Engineer: The target is a TPR repeat-containing protein from Cyanophyceae, possibly one domain of it: MQLKLYHDAIACYPKALTVAQELLQEATSHLSNSEAIHIYVLSCQNLANCHLAVGEVMKAETCLLKAQSSASGMMGASKLPMEFRTQAYYAFHTTFQDLVRFYQAINRQDALGEIIMQSKEQALKFFGQGEEALSSN

The starting binder is: SQSLMQELQEIAVKVLDALEEMVENGDGDDPEAFDEILEENDAKLKVLFKELIRMFNGDDDDDTDDFDALIDAARR

Here is the predicted structure of the unmutated complex.
């Protein structure tokens, strides 16, 4: 993708991200469209890739962290149905892979270690709560 | 039962422990080794995750096919 196309995409993707955030908010409020988290994560990933293509590493990091934070927050939201939390877990796994690859690429070993540790803690909490939900059958 | 959730947890913890060990050993700058760990178990995680979604949805429709397309698009 040419550099000009990335700059044009950077101008458009923030609006797409805002729409994706609103869709996610409506989905969790109405308990409909449990897949909305994936649209939000995809929007963040696209914007991060555009920032990386033009050398804006910190802005790319911010986008990837937003995706991770939103997925992990929804995954840990005990008031949401497990359908939503399970979708959020997969989004969380995807954003974790993106962050690992990102921090490796920019040689941030401190951040790499931190995200691995945090992700392990969050995943174990999710699985513990998921076991309780299944065992109540 | 709990066996599906336990199996998913075991794979996730295995992956995270392997990555944590690599960082602690000073191998955190080896992107091919990290990708191998992530990809080695990704197919199993995807299958288990799809089964878990079906369990919570209670729907035997083709929803998982649409989900696969969305997930594949998110990965590229």

Analyst: All structures and binding effects here are computed predictions, not experimental measurements.

Engineer: Does R76H undermine what the starting binder, our reference, does well?

Analyst: No, it is predicted to keep pace. Neither arginine nor histidine at the binder's tail makes lasting contact with the target. The reference stays.

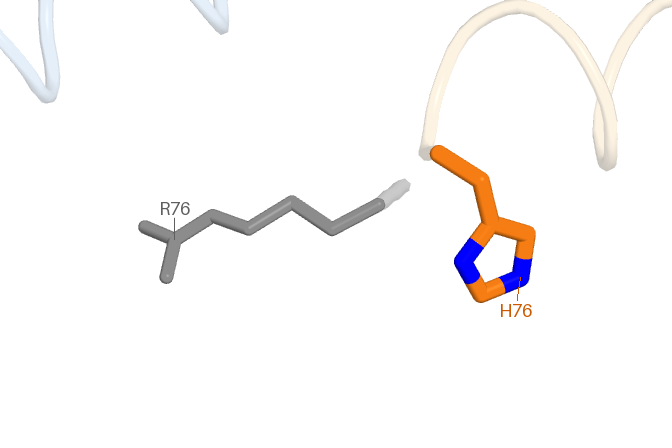
R76H, with no target residue near enough to draw; close-ups show old side chains in gray, new ones in orange and target residues in blue. Here and below, any dashes link polar atoms that lie close in one sampled model; the text follows the consensus of the predictions, so the two can differ.

Engineer: What do D17E, K46Q and R76Y do to affinity?

Analyst: They leave predicted affinity about the same. In helix 1, the longer Glu17 preserves the salt bridge to target Lys120 and adds packing against it. In helix 2, Gln46 rests on target Tyr90, which lysine only grazed. Tyr76 stays clear. None is kept.

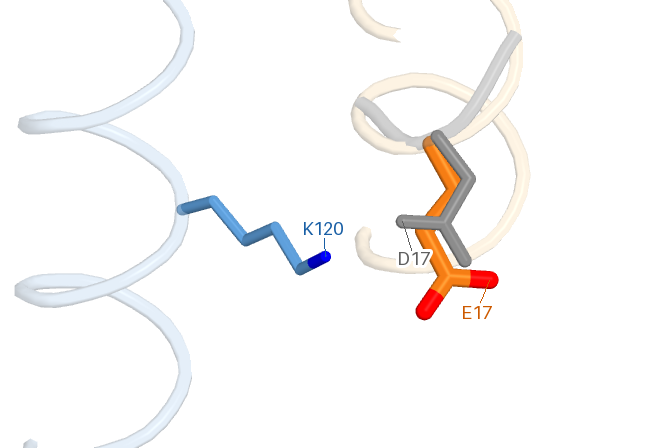
D17E beside target Lys120.

Engineer: Suppose I introduce E20P and F56Y. What happens to binding?

Analyst: Predicted binding drops sharply, and the mutant cannot be placed reliably. Glu20 formed a salt bridge with target Lys120; proline removes that charge and may distort helix 1. Phe56, in helix 2, lay against target Met82, Glu83 and Leu134, where a hydroxyl might fit poorly. Either could be responsible, and both are dropped.

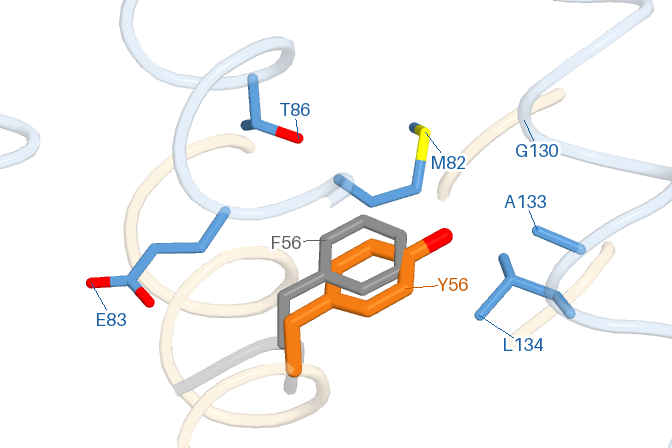
F56Y with target Met82, Glu83, Thr86 and Leu134.

Engineer: After Q2N, does the binder attach better?

Analyst: No, about as before in the prediction. At the start of helix 1, glutamine brushes target Glu131 and Ser135, while the shorter asparagine brushes Leu134. Both contacts are marginal, and Gln2 stays.

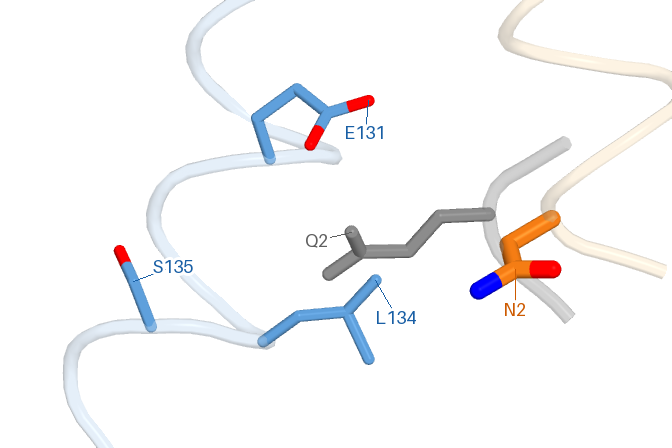
Q2N near target Glu131, Leu134 and Ser135.

Engineer: Do L19Q and L38A undermine the reference?

Analyst: Yes, predicted binding weakens, and the pose becomes uncertain. Leu19 in helix 1 covered target Phe96 and Ile116, and Leu38 in helix 2 met target Gln97. Making one polar and shortening the other probably costs hydrophobic packing, though their shares cannot be separated. Both leucines stay.

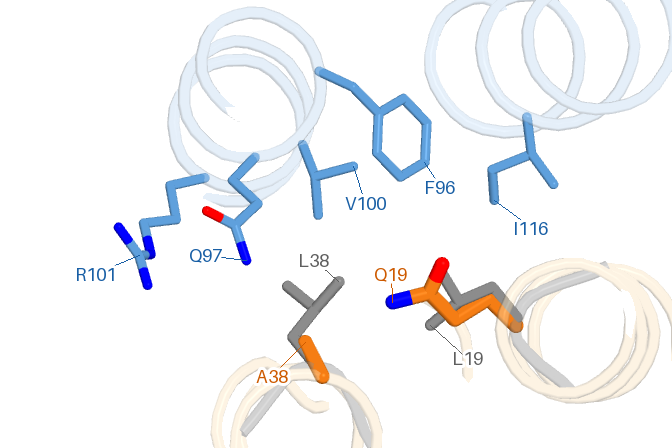
L19Q and L38A with target Phe96, Gln97, Val100, Arg101 and Ile116.

Engineer: What does D63E do to affinity?

Analyst: Computed affinity hardly moves. In helix 3, aspartate only skims target Glu35, and glutamate keeps the same charge without finding a steady partner. The reference stands.

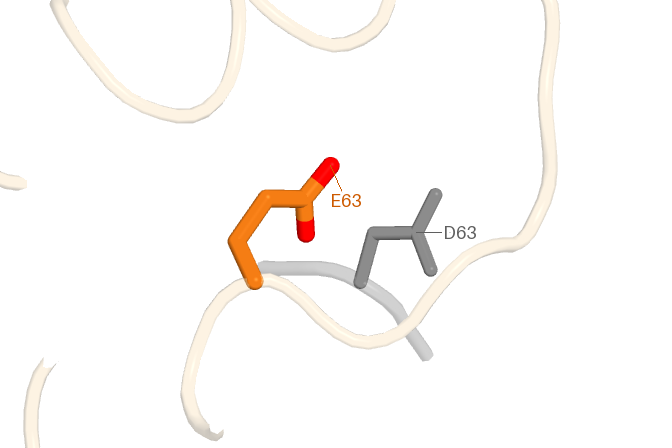
D63E, with no target residue close enough to show.

Engineer: Say I introduce Q9G, L16F and R76A. What happens?

Analyst: Predicted binding stays put. In helix 1, Gly9 gives up most of glutamine's packing on target Leu124 and Phe127. Phe16 retains leucine's contacts with target Phe96, Ser119 and Lys120 and adds Ala123, while binder Met5 gains target Phe126. Ala76 remains out of contact. Gains and losses may cancel; nothing carries forward.

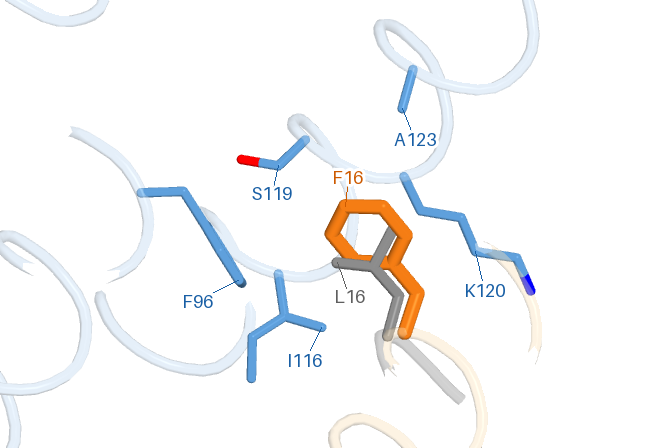
L16F among target Phe96, Ser119, Lys120 and Ala123.

Engineer: With M5H, Q6E and G28E, does it attach better?

Analyst: No, it is predicted to attach far less well, with no dependable pose. Met5 in helix 1 lay across target Phe127, Gly130, Glu131 and Leu134, a largely nonpolar patch that may suit histidine poorly. Gln6 only grazed target Glu131. Gly28's backbone hydrogen-bonded to target Gln109, and its loop may need glycine's flexibility. All three are discarded.

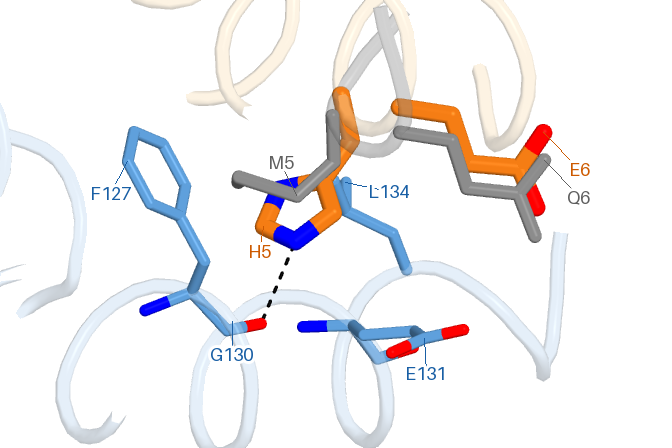
M5H and Q6E with target Phe127, Gly130, Glu131 and Leu134.

Engineer: Does Q6E alone undermine the reference?

Analyst: No, it keeps pace in the prediction and is not retained. Only the faint contact with target Glu131 disappears. That points to M5H, G28E or the combination as the previous mutant's problem.

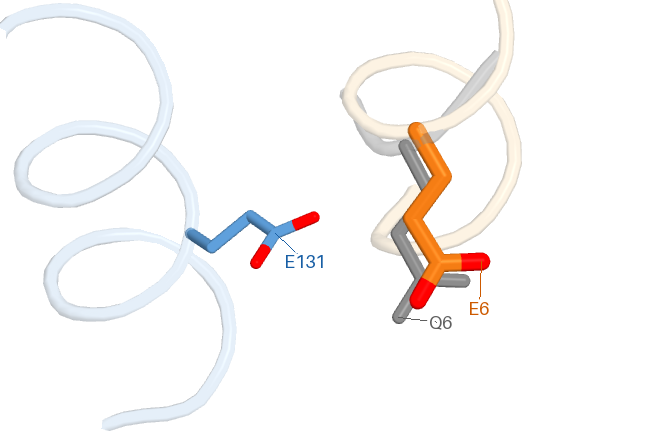
Q6E near target Glu131.

Engineer: What does V15M do to affinity?

Analyst: It raises predicted affinity. Valine in helix 1 made no steady contact, whereas methionine reaches target Phe96. A longer, flexible nonpolar chain plausibly covers more of that ring. Binder Met5 also gains target Phe126, and binder Leu45 gains Tyr89 and Tyr90, although binder Asn57 loses Glu83. This mutant becomes the reference.

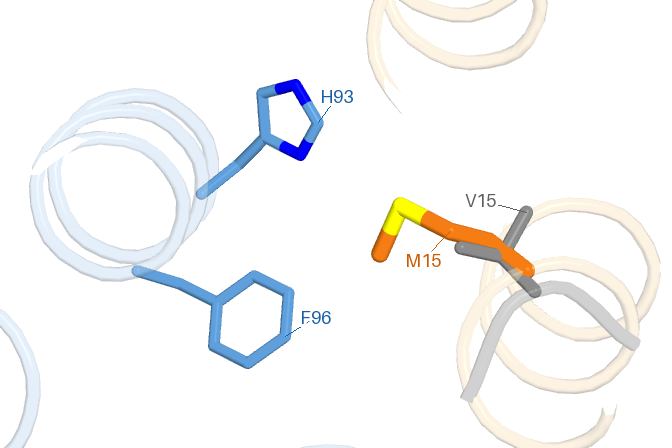
V15M beside target His93 and Phe96.

Engineer: Suppose I add A12V and D35G. What happens to binding?

Analyst: Predicted binding holds level. Val12 in helix 1 sits on target Phe127 as alanine did. Gly35 in helix 2 loses the salt bridge to target Arg101, as does binder Glu39, while binder Asp42 switches its hydrogen bond from target His93 to Gln97. Those bridges may be dispensable, or offset by changes elsewhere. Neither replacement is kept.

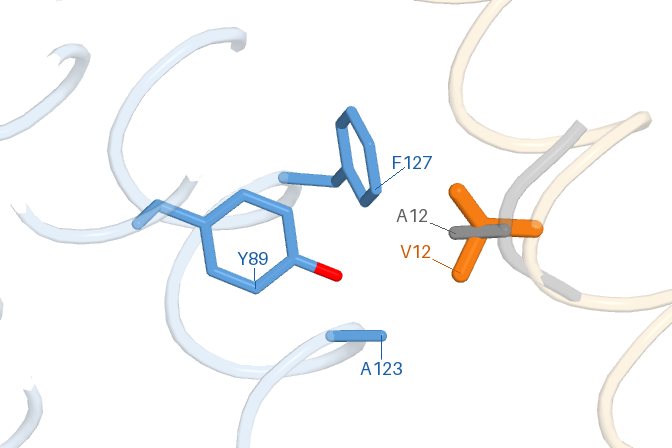
A12V with target Tyr89, Ala123 and Phe127.

Engineer: After E20P, F56S and L70F, does it attach better?

Analyst: No, predicted attachment is much poorer, and the placement is unreliable. Proline again removes the charge paired with target Lys120. Serine offers little to replace Phe56's packing on target Met82, Glu83 and Thr86, and Phe70 enlarges a helix 3 leucine that touched target Glu35. Proline is a recurring suspect, but has not appeared alone. The reference is unchanged.

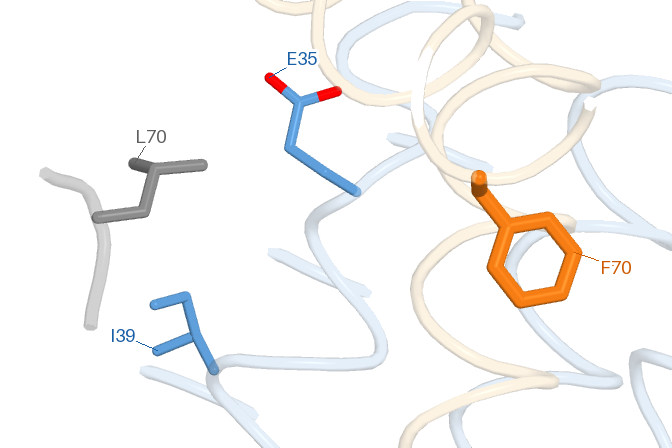
L70F laid onto the reference pose, with target Glu35 and Ile39.

Engineer: Does L45M undermine the reference?

Analyst: No, it is expected to keep pace. In helix 2, methionine retains leucine's contacts with target Tyr89 and His93 but loses Tyr90. Either nonpolar chain seems adequate, and Leu45 stays.

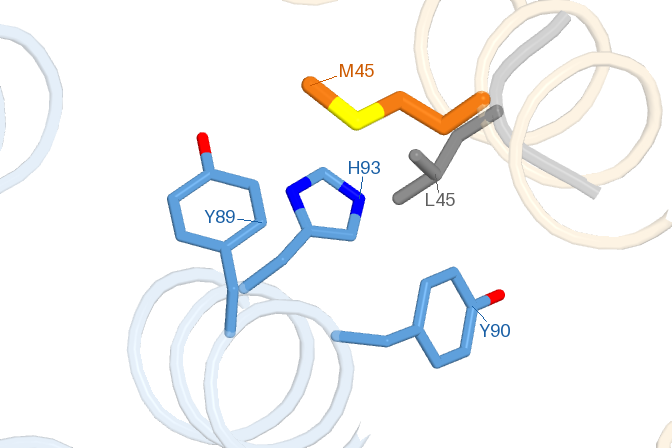
L45M against target Tyr89, Tyr90 and His93.

Engineer: What do L38M and A74R do to affinity?

Analyst: They increase it, by prediction. Leu38 touched target Arg101 and made a backbone hydrogen bond to Gln97; Met38 instead packs against Gln97, Val100 and Arg101. In helix 3, Arg74 leans on target Leu42, which alanine scarcely reached. Longer side chains could help at either site, so neither gets sole credit. Both enter the reference.

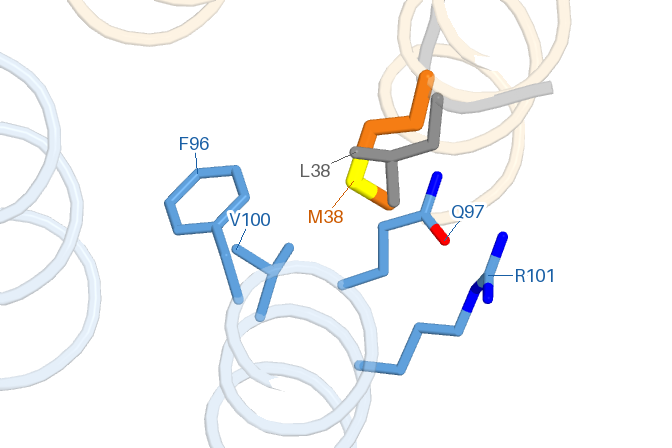
L38M with target Phe96, Gln97, Val100 and Arg101.

Engineer: Say I introduce D29Y, D42Y and R76S. What follows?

Analyst: Predicted binding falls steeply. Tyr29, in a loop, meets target Val100 and Gln104, where aspartate only brushed Gln109. Tyr42 in helix 2 trades a hydrogen bond to target His93 for packing on Tyr90 and His93. Ser76 stays clear. Despite new contacts, binder Met15 loses target Phe96, Met5 loses Phe126, and Gly28 loses a backbone bond to Gln104. The bulky rings may shift the binder out of its fit. None is adopted.

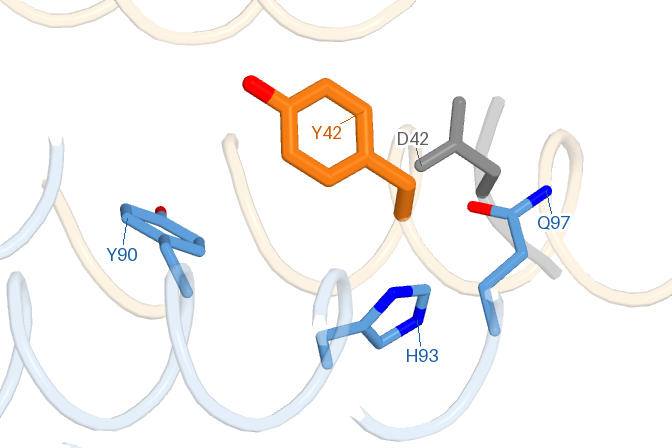
D42Y with target Tyr90, His93 and Gln97.

Engineer: With Q9K, V13M and F56L, does it attach better?

Analyst: Yes, it is predicted to. Lys9 keeps target Phe127, leaves Leu124 and forms a salt bridge with Glu131. Also in helix 1, Met13 extends valine's contact with target Leu124 to Lys120. The smaller Leu56 retains target Met82 and Glu83 but loses Thr86. Charge pairing and added reach are plausible causes, though no replacement is isolated. All three join the reference.

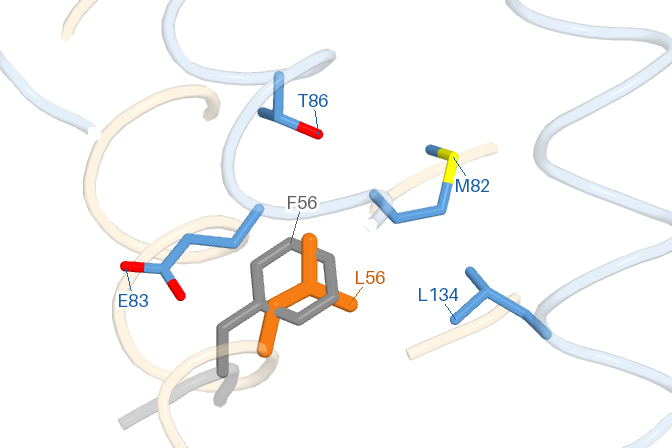
F56L with target Met82, Glu83, Thr86 and Leu134.

Engineer: Does Q6K undermine the reference?

Analyst: No, predicted binding is comparable. Lysine could in principle pair with target Glu131, which glutamine grazes, but it makes no lasting contact. Gln6 stays.

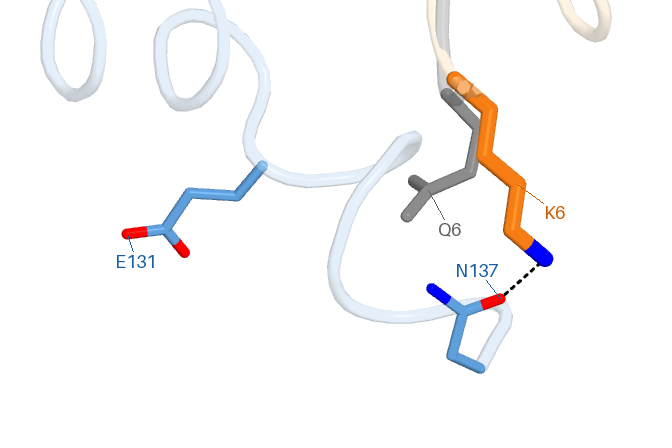
Q6K near target Glu131 and Asn137.

Engineer: Which design is best overall?

Analyst: The one carrying Q9K, V13M, V15M, L38M, F56L and A74R, predicted to bind far better than the start, with a confidently modelled interface: SQSLMQELKEIAMKMLDALEEMVENGDGDDPEAFDEIMEENDAKLKVLFKELIRMLNGDDDDDTDDFDALIDARRR

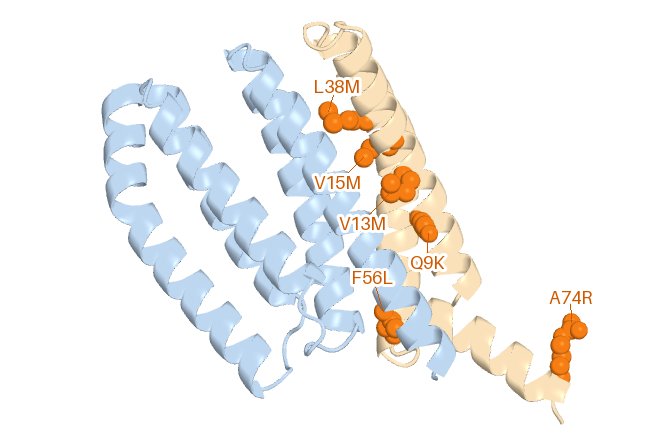
The final complex, with the target pale blue, the binder pale orange and the changed side chains as orange spheres.

Engineer: What does this target want from a binder?

Analyst: The predictions favor nonpolar side chains along helix 1: Met5, Leu8 and Ala12 on target Phe127, and Met15, Leu16 and Leu19 on target Phe96. Met15 is the one replacement that helps in isolation. From helix 2, Phe34 and Met38 cover target Val100, Phe49 meets Tyr89 and Tyr90, and Leu52, Ile53 and Leu56 cover the stretch from Met82 to Gln87.

Polar groups complete the fit: acids at binder positions 17 and 20 for target Lys120, lysine at 9 for Glu131, and Asp42 for hydrogen bonds to His93 and Gln97. Binder positions 2, 6, 63 and 76 offer little with the replacements tried.

The predictions disfavor mutants with proline at 20, polar residues at 5, 19 or 56, alanine at 38, glutamate at 28, or tyrosines at 29 and 42, though each of those warnings comes from combined replacements.